Scientist: The target is NifW, a nitrogenase-stabilizing protein from Gammaproteobacteria.

Target sequence: MSFEEEMEDLESAEDFLQYFQLDYVPSVVHVNRLHILQRFHDYLQKAADEMPEHEPAKRAIYSKLLMRAYQDFVESDAQTEKVFKVFAMGELSQTAFVSLSDIKT

Starting minibinder: PSEEERERGKREVLRFLERVRRAFEREYREMERRGELHLIRRNPEVYELLREGKSPNSERITRRIAREIAREYRELAQ

Folding the sequences together gives this model.
């Protein structure tokens, strides 16, 4: 079965990740699936002129670009959680430590 | 490395790109049908860039990353 035929059944972000046998956190994919696919598309488009014809190398590059696209949004999820924890504590008062009024009112 | 081989390789990448774009579109339609589009807004800056068709990374940085990855694995295949 050709690479092209194997790809015909890939419809979701999880389908691509599972096809390339990449480890992922389901909750990250659940909330970022569209972002991951768009980022993957951007990376593929920009790598197109450098892609080898050797099938195993091409598949390895696809896999790495997909993993990178996924990882780009793992950090974003962590930053969102950090902001939420700071607000939940409330007592750190960002205005008392961070002089945002010195930069912008 | 003939012109035909280079063009065939490019067509294969373009077909894979279209497959990824169709997956994105299918996922969007499914989320819309289920009333789940609010999950896209979890990262509002990225959501706005998706609507405009722009990458959240700068185009220069994104291109550098993609080209470096492709070149690294091309050399390993040799």
């Amino acid at each position: 079965m050709s690479f092209e035929e194997e790809m015909e059944d890939l419809e979701s972000a999880e389908d691509f990740l599972q096809y390339f046998q990449l480890d992922y956190v389901p909750s990250v994919v659940h909330v970022n699936r569209l972002h991951i696919l768009q980022r993957f598309h951007d990376y593929l488009q920009k790598a197109a002129d450098e892609m080898p014809e050797h099938e195993p190398a091409k598949r390895a590059i696809y896999s790495k670009l997909l993993m990178r696209a996924y990882q780009d949004f793992v950090e974003s999820d962590a930053q969102t959680e950090k902001v939420f924890k700071v607000f939940a504590m409330g007592e750190l008062s960002q205005t008392a430590f961070v002089s945002l009024s010195d930069i912008k009112t | 490395p003939s012109e035909e081989e280079r063009e065939r390789g490019k067509r294969e990448v373009l077909r894979f790109l279209e497959r990824v774009r169709r997956a994105f579109e299918r996922e969007y339609r499914e989320m819309e049908r289920r009333g789940e589009l609010h999950l896209i807004r979890r990262n509002p800056e990225v959501y706005e860039l998706l609507r405009e068709g722009k990458s959240p990374n700068s185009e220069r940085i994104t291109r550098r990353i993609a080209r470096e990855i492709a070149r690294e694995y091309r050399e390993l295949a040799q």

All structures and outcomes here are predicted rather than measured, so real binding may differ.

Is Glu5→Ala with Glu27→Gln an upgrade over the starting binder?

Colleague: No, it's a predicted downgrade. Ala5 removes a like charge near target Glu53. Gln27 keeps the hydrogen bond to the backbone of target Ala13 but loses the salt bridge to target Arg33. That loss may outweigh the relief, though neither change is tested alone.

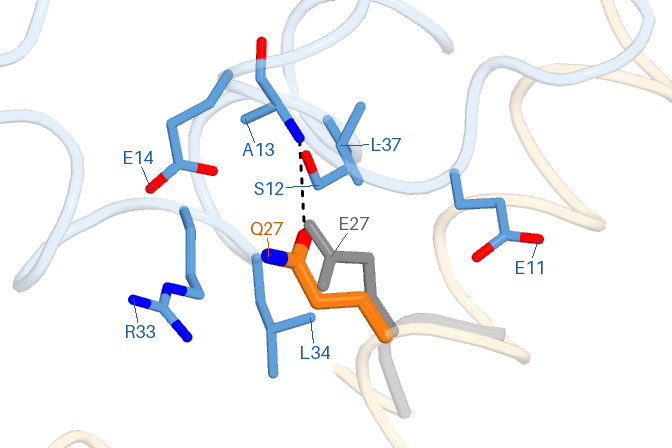
Glu27→Gln, with the old side chain gray, the new one orange, and target residues including Ala13 and Arg33 blue. Here and below, any dashes link polar atoms that lie close in one sampled model; the description keeps to bonds found in a majority of the models.

Scientist: How would you classify Phe16→Ile with Ile69→Met: affinity-enhancing, affinity-reducing or neutral?

Colleague: Affinity-reducing, as modelled. Binder Phe16 nestles among target Met7, Phe16, Phe20, Phe40, Leu44 and Tyr62. Isoleucine keeps only Met7 and Tyr62 of these, adding Phe3. The pose shifts, and binder Met69 trades target Leu65 for Ile61 and Lys64. Underfilling the aromatic pocket is a plausible cause.

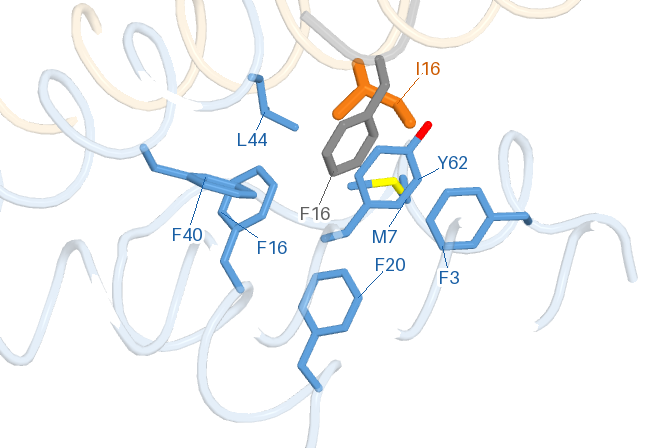
Phe16→Ile among target Met7, Phe16, Phe20, Phe40, Leu44 and Tyr62.

Scientist: How does binding shift, if at all, with Phe24→Ser?

Colleague: It shifts downward in the prediction. The binder's ring lies against target Leu34, Leu37 and Gln38, whereas serine reaches only Leu37 and the binder repositions. A short polar side chain probably covers too little of this largely nonpolar patch.

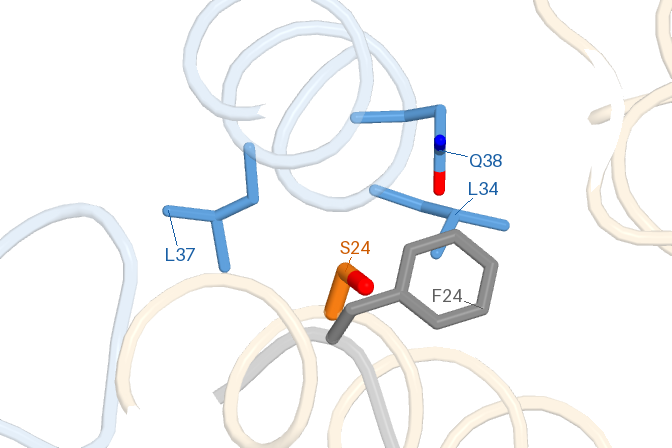
Phe24→Ser beside target Leu34, Leu37 and Gln38, with the old binder laid onto the new pose.

Scientist: Weaker or stronger: the binder with Asn43→Gln?

Colleague: Neither, by prediction, so the starting design stays. This loop asparagine only grazes target Asn32, His35 and Thr80, and glutamine finds no lasting partner, so there seems little to lose.

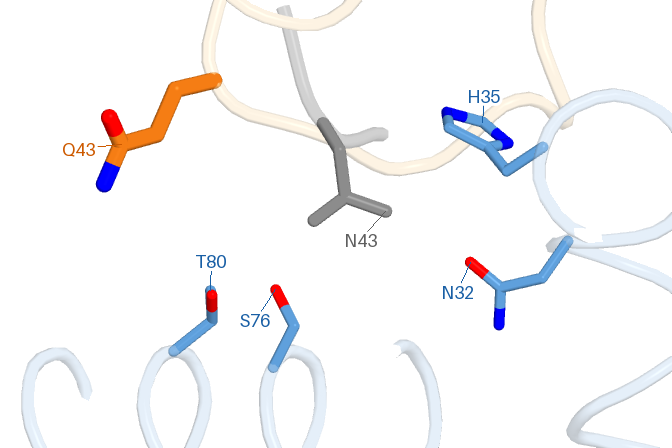
Asn43→Gln near target Asn32, His35 and Thr80.

Scientist: Is Glu27→Trp with Asn43→Ser an upgrade?

Colleague: No, it's a large predicted downgrade. The binder cannot be placed reliably, so there are no new contacts to read. Tryptophan cannot replace glutamate's salt bridge to target Arg33 and may crowd the site, making it a likelier culprit than the loop serine.

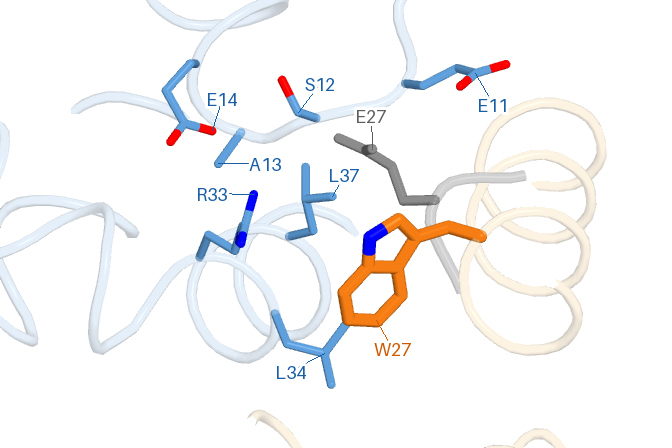
Glu27→Trp near target Ser12, Ala13, Arg33 and Leu37.

Scientist: How would you classify Arg6→His with Leu39→Tyr?

Colleague: Neutral for predicted affinity, and neither change is kept. Binder position 6 only brushes target Glu53 with either side chain. Tyr39 gives up leucine's contact with target His30, which suggests that contact matters little.

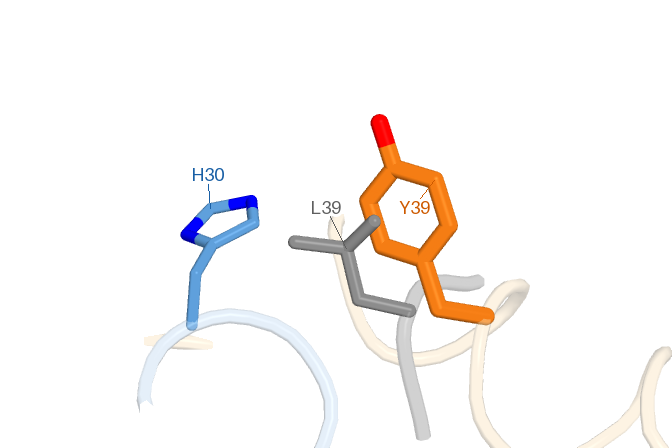
Leu39→Tyr near target His30.

Scientist: Can you tell me how binding shifts with Phe24→Asp and Ser55→Leu?

Colleague: It is predicted to fall sharply, with no dependable arrangement of the complex. Aspartate would put a charge against target Leu34 and Leu37, and leucine cannot make serine's side-chain hydrogen bond to target Asp42. That bond also disappears in the neutral steps, so I suspect the aspartate.

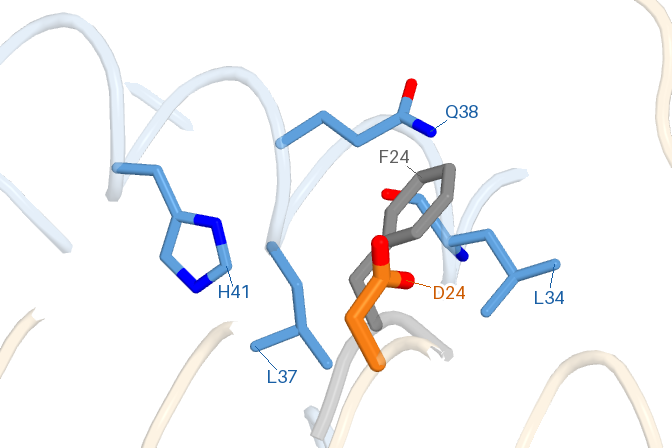
Phe24→Asp near target Leu34, Leu37 and Gln38.

Scientist: Weaker or stronger with Thr62→Ala?

Colleague: Much stronger in the prediction, and this becomes the current lead. Threonine, on the binder's third helix, touches target Asp42, Tyr43 and Lys46, while alanine touches only Tyr43. The binder resettles, and its Leu49 gains a backbone hydrogen bond to target Arg39 and contact with target Phe73. The smaller side chain may allow a better overall fit.

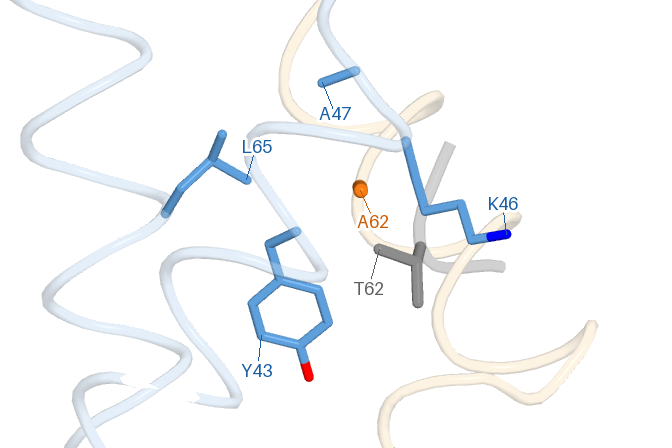
Thr62→Ala near target Tyr43 and Lys46, with the old binder laid onto the new pose.

Scientist: Is Ala23→His with Leu50→Thr an upgrade over the current lead?

Colleague: No, it's a steep downgrade in computed binding. His23 meets target Glu11 and Phe16 just as alanine does, while Thr50 loses leucine's contact with target Gln38, and the pose moves. Added bulk at 23 or lost nonpolar surface at 50 could be responsible; the contacts don't settle which.

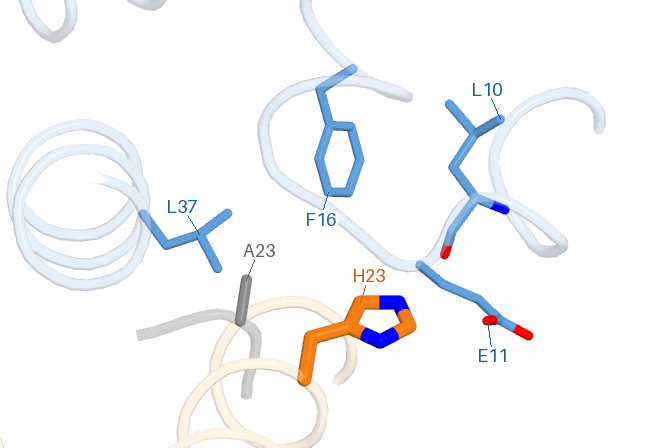
Ala23→His beside target Glu11 and Phe16.

Scientist: Where would you class Leu17→Ala with Leu49→Glu?

Colleague: As neutral in the model, so the current lead stays. Ala17 keeps target Leu44 but releases His41 and Gln45, and Glu49 loses its hold on target Arg39 and Phe73. In the shifted pose, binder Leu14 reaches target Gln45 and Ala48, perhaps compensating.

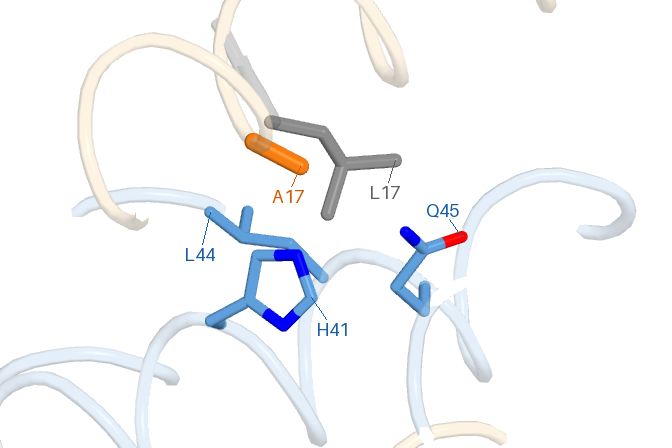
Leu17→Ala beside target His41, Leu44 and Gln45.

Scientist: How does binding shift with Val13→Ala, Phe24→Arg and Ser58→Leu?

Colleague: Predicted binding shifts upward, and all three join the current lead. Arg24 still covers target Leu34, Leu37 and Gln38, presumably with its long stem, and adds hydrogen bonds to Gln38 and the Leu34 backbone. Leu58 rests on target Arg39 and Tyr43, where serine only skims Tyr43. Ala13 keeps target Ala48 and Met51 but loses Lys58. The pose also moves, and no single change can take the credit.

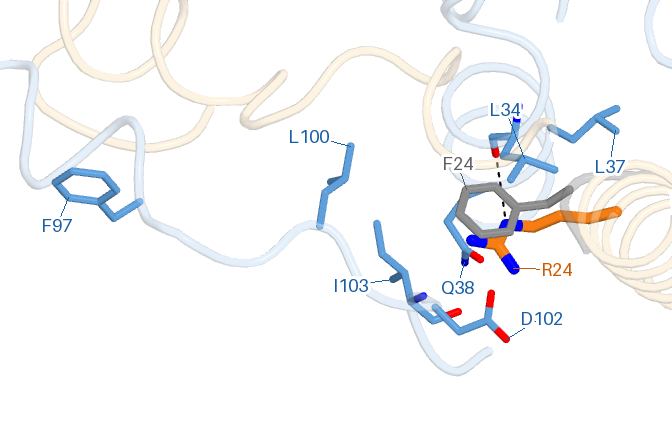
Phe24→Arg beside target Leu34, Leu37 and Gln38.

Scientist: Weaker or stronger: the binder with Ala62→Met?

Colleague: Far weaker, as predicted. Alanine now sits against target Tyr43 and Lys46, whereas methionine loses both and hardly reaches target Leu65. The binder shifts, and its Leu58 leaves target Arg39. Since threonine also does much worse than alanine, this spot appears to have room only for a small side chain.

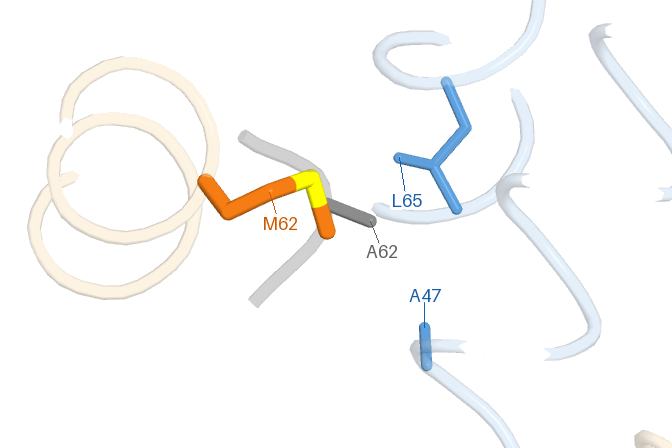
Ala62→Met near target Ala47 and Leu65, with the old binder laid onto the new pose.

Scientist: Are Lys10→Arg, Leu17→Ala and Arg41→Ala together an upgrade?

Colleague: No, they're a predicted sideways move and aren't carried forward. Arg10 preserves the salt bridge to target Asp49, and Ala17 again keeps only target Leu44. Ala41 loses several contacts, including a salt bridge to target Asp77, but retains the backbone hydrogen bond with target Val31. That loop arginine seems dispensable in this combination.

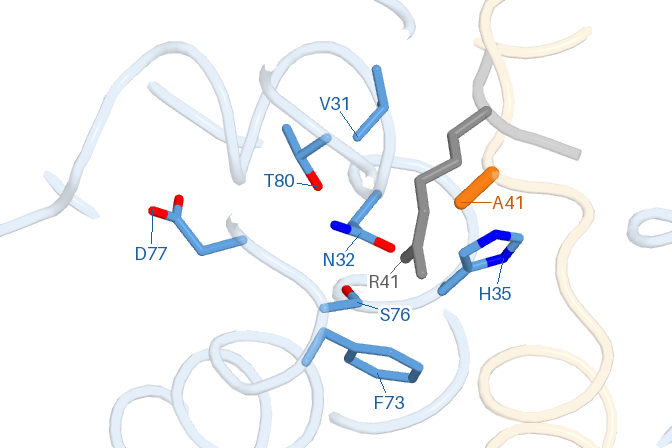
Arg41→Ala near target Val31, His35, Ser76 and Asp77.

Scientist: How would you classify Leu17→Ala with Arg42→Lys?

Colleague: Affinity-enhancing in the prediction, and both enter the current lead. Ala17 gives up target His41 and Gln45, while binder Leu14 picks up that glutamine. Binder position 42 has no stable partner before or after, but binder Arg41 and Tyr47 gain contacts with target Glu75 and Val83, respectively. The earlier steps containing Ala17 are neutral, so it can't be credited alone, and the contacts give no clear explanation.

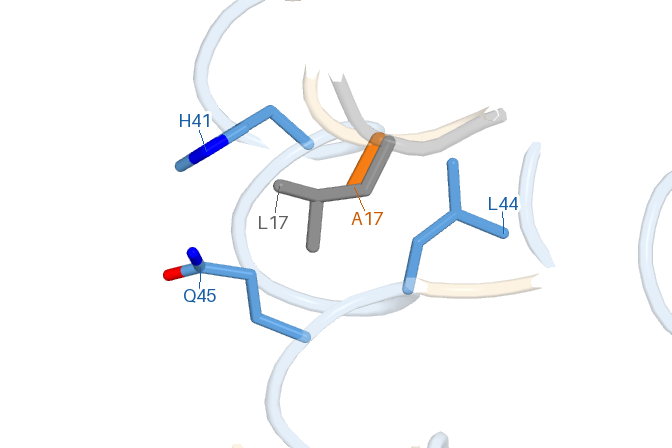
Leu17→Ala with target His41, Leu44 and Gln45.

Scientist: Which way, if any, does binding shift with Gly9→Gln and Arg41→His?

Colleague: Downward, according to the model. Gln9 contacts target Met51, Pro52 and Glu53 more fully than glycine and hydrogen-bonds to target Lys58. His41 keeps the backbone bonds to target Val31 and His35 but loses arginine's salt bridge, now with target Glu75. Binder Lys10 also loses its bridge to target Asp49. Alanine is tolerated at 41 in an earlier combination, so lost charge there may not be the whole reason.

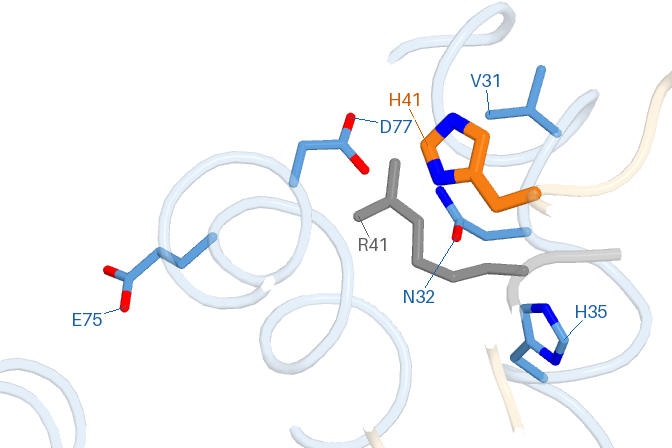
Arg41→His near target Val31, His35 and Glu75.

Scientist: Weaker or stronger with Val20→Ile and Arg41→Glu?

Colleague: Weaker, by prediction. Ile20 touches the same target residues as valine: Phe16, Leu37, Phe40 and His41. Glu41 loses even the backbone bonds as the pose shifts. Repulsion from target Glu75 may dislodge the loop, though isoleucine's extra bulk could contribute.

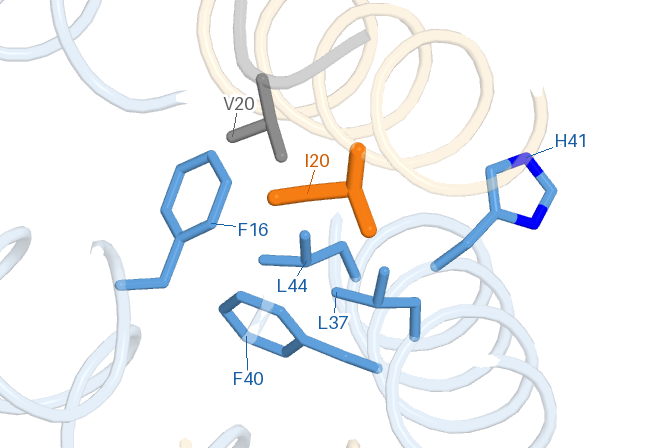
Val20→Ile among target Phe16, Leu37, Phe40 and His41.

Scientist: Which design ranks best overall?

Colleague: The one carrying Val13→Ala, Leu17→Ala, Phe24→Arg, Arg42→Lys, Ser58→Leu and Thr62→Ala. Its predicted binding is far better than the starting design's, and its interface is modelled with confidence.

Its sequence: PSEEERERGKREALRFAERVRRAREREYREMERRGELHLIRKNPEVYELLREGKSPNLERIARRIAREIAREYRELAQ

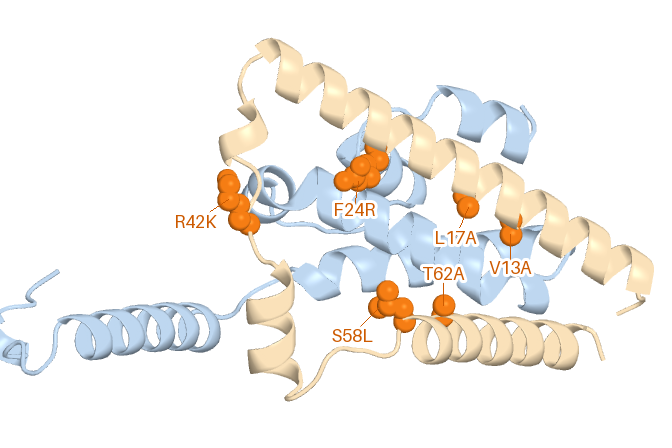
The whole final complex, with the target pale blue, the binder pale orange and side chains that differ from the start as orange spheres.

Scientist: What does this target want from a binder?

Colleague: The predictions most clearly favor a small residue, alanine, at binder position 62, facing target Tyr43. Along the first helix they favor an aromatic ring at 16 for the hydrophobic pocket, glutamate at 27 opposite target Arg33, and a side chain at 24 long enough to cover target Leu34, Leu37 and Gln38. The best design also has compact residues at 13, 17, 20 and 23, leucine at 58, and a loop whose backbone at 41 bonds to target Val31 and His35.

They disfavor bulk at 62 and short polar residues at 24, the preferences supported by single changes. More tentatively, from combined changes, they argue against losing the ring at 16 or the charge at 27, and against histidine or glutamate at 41.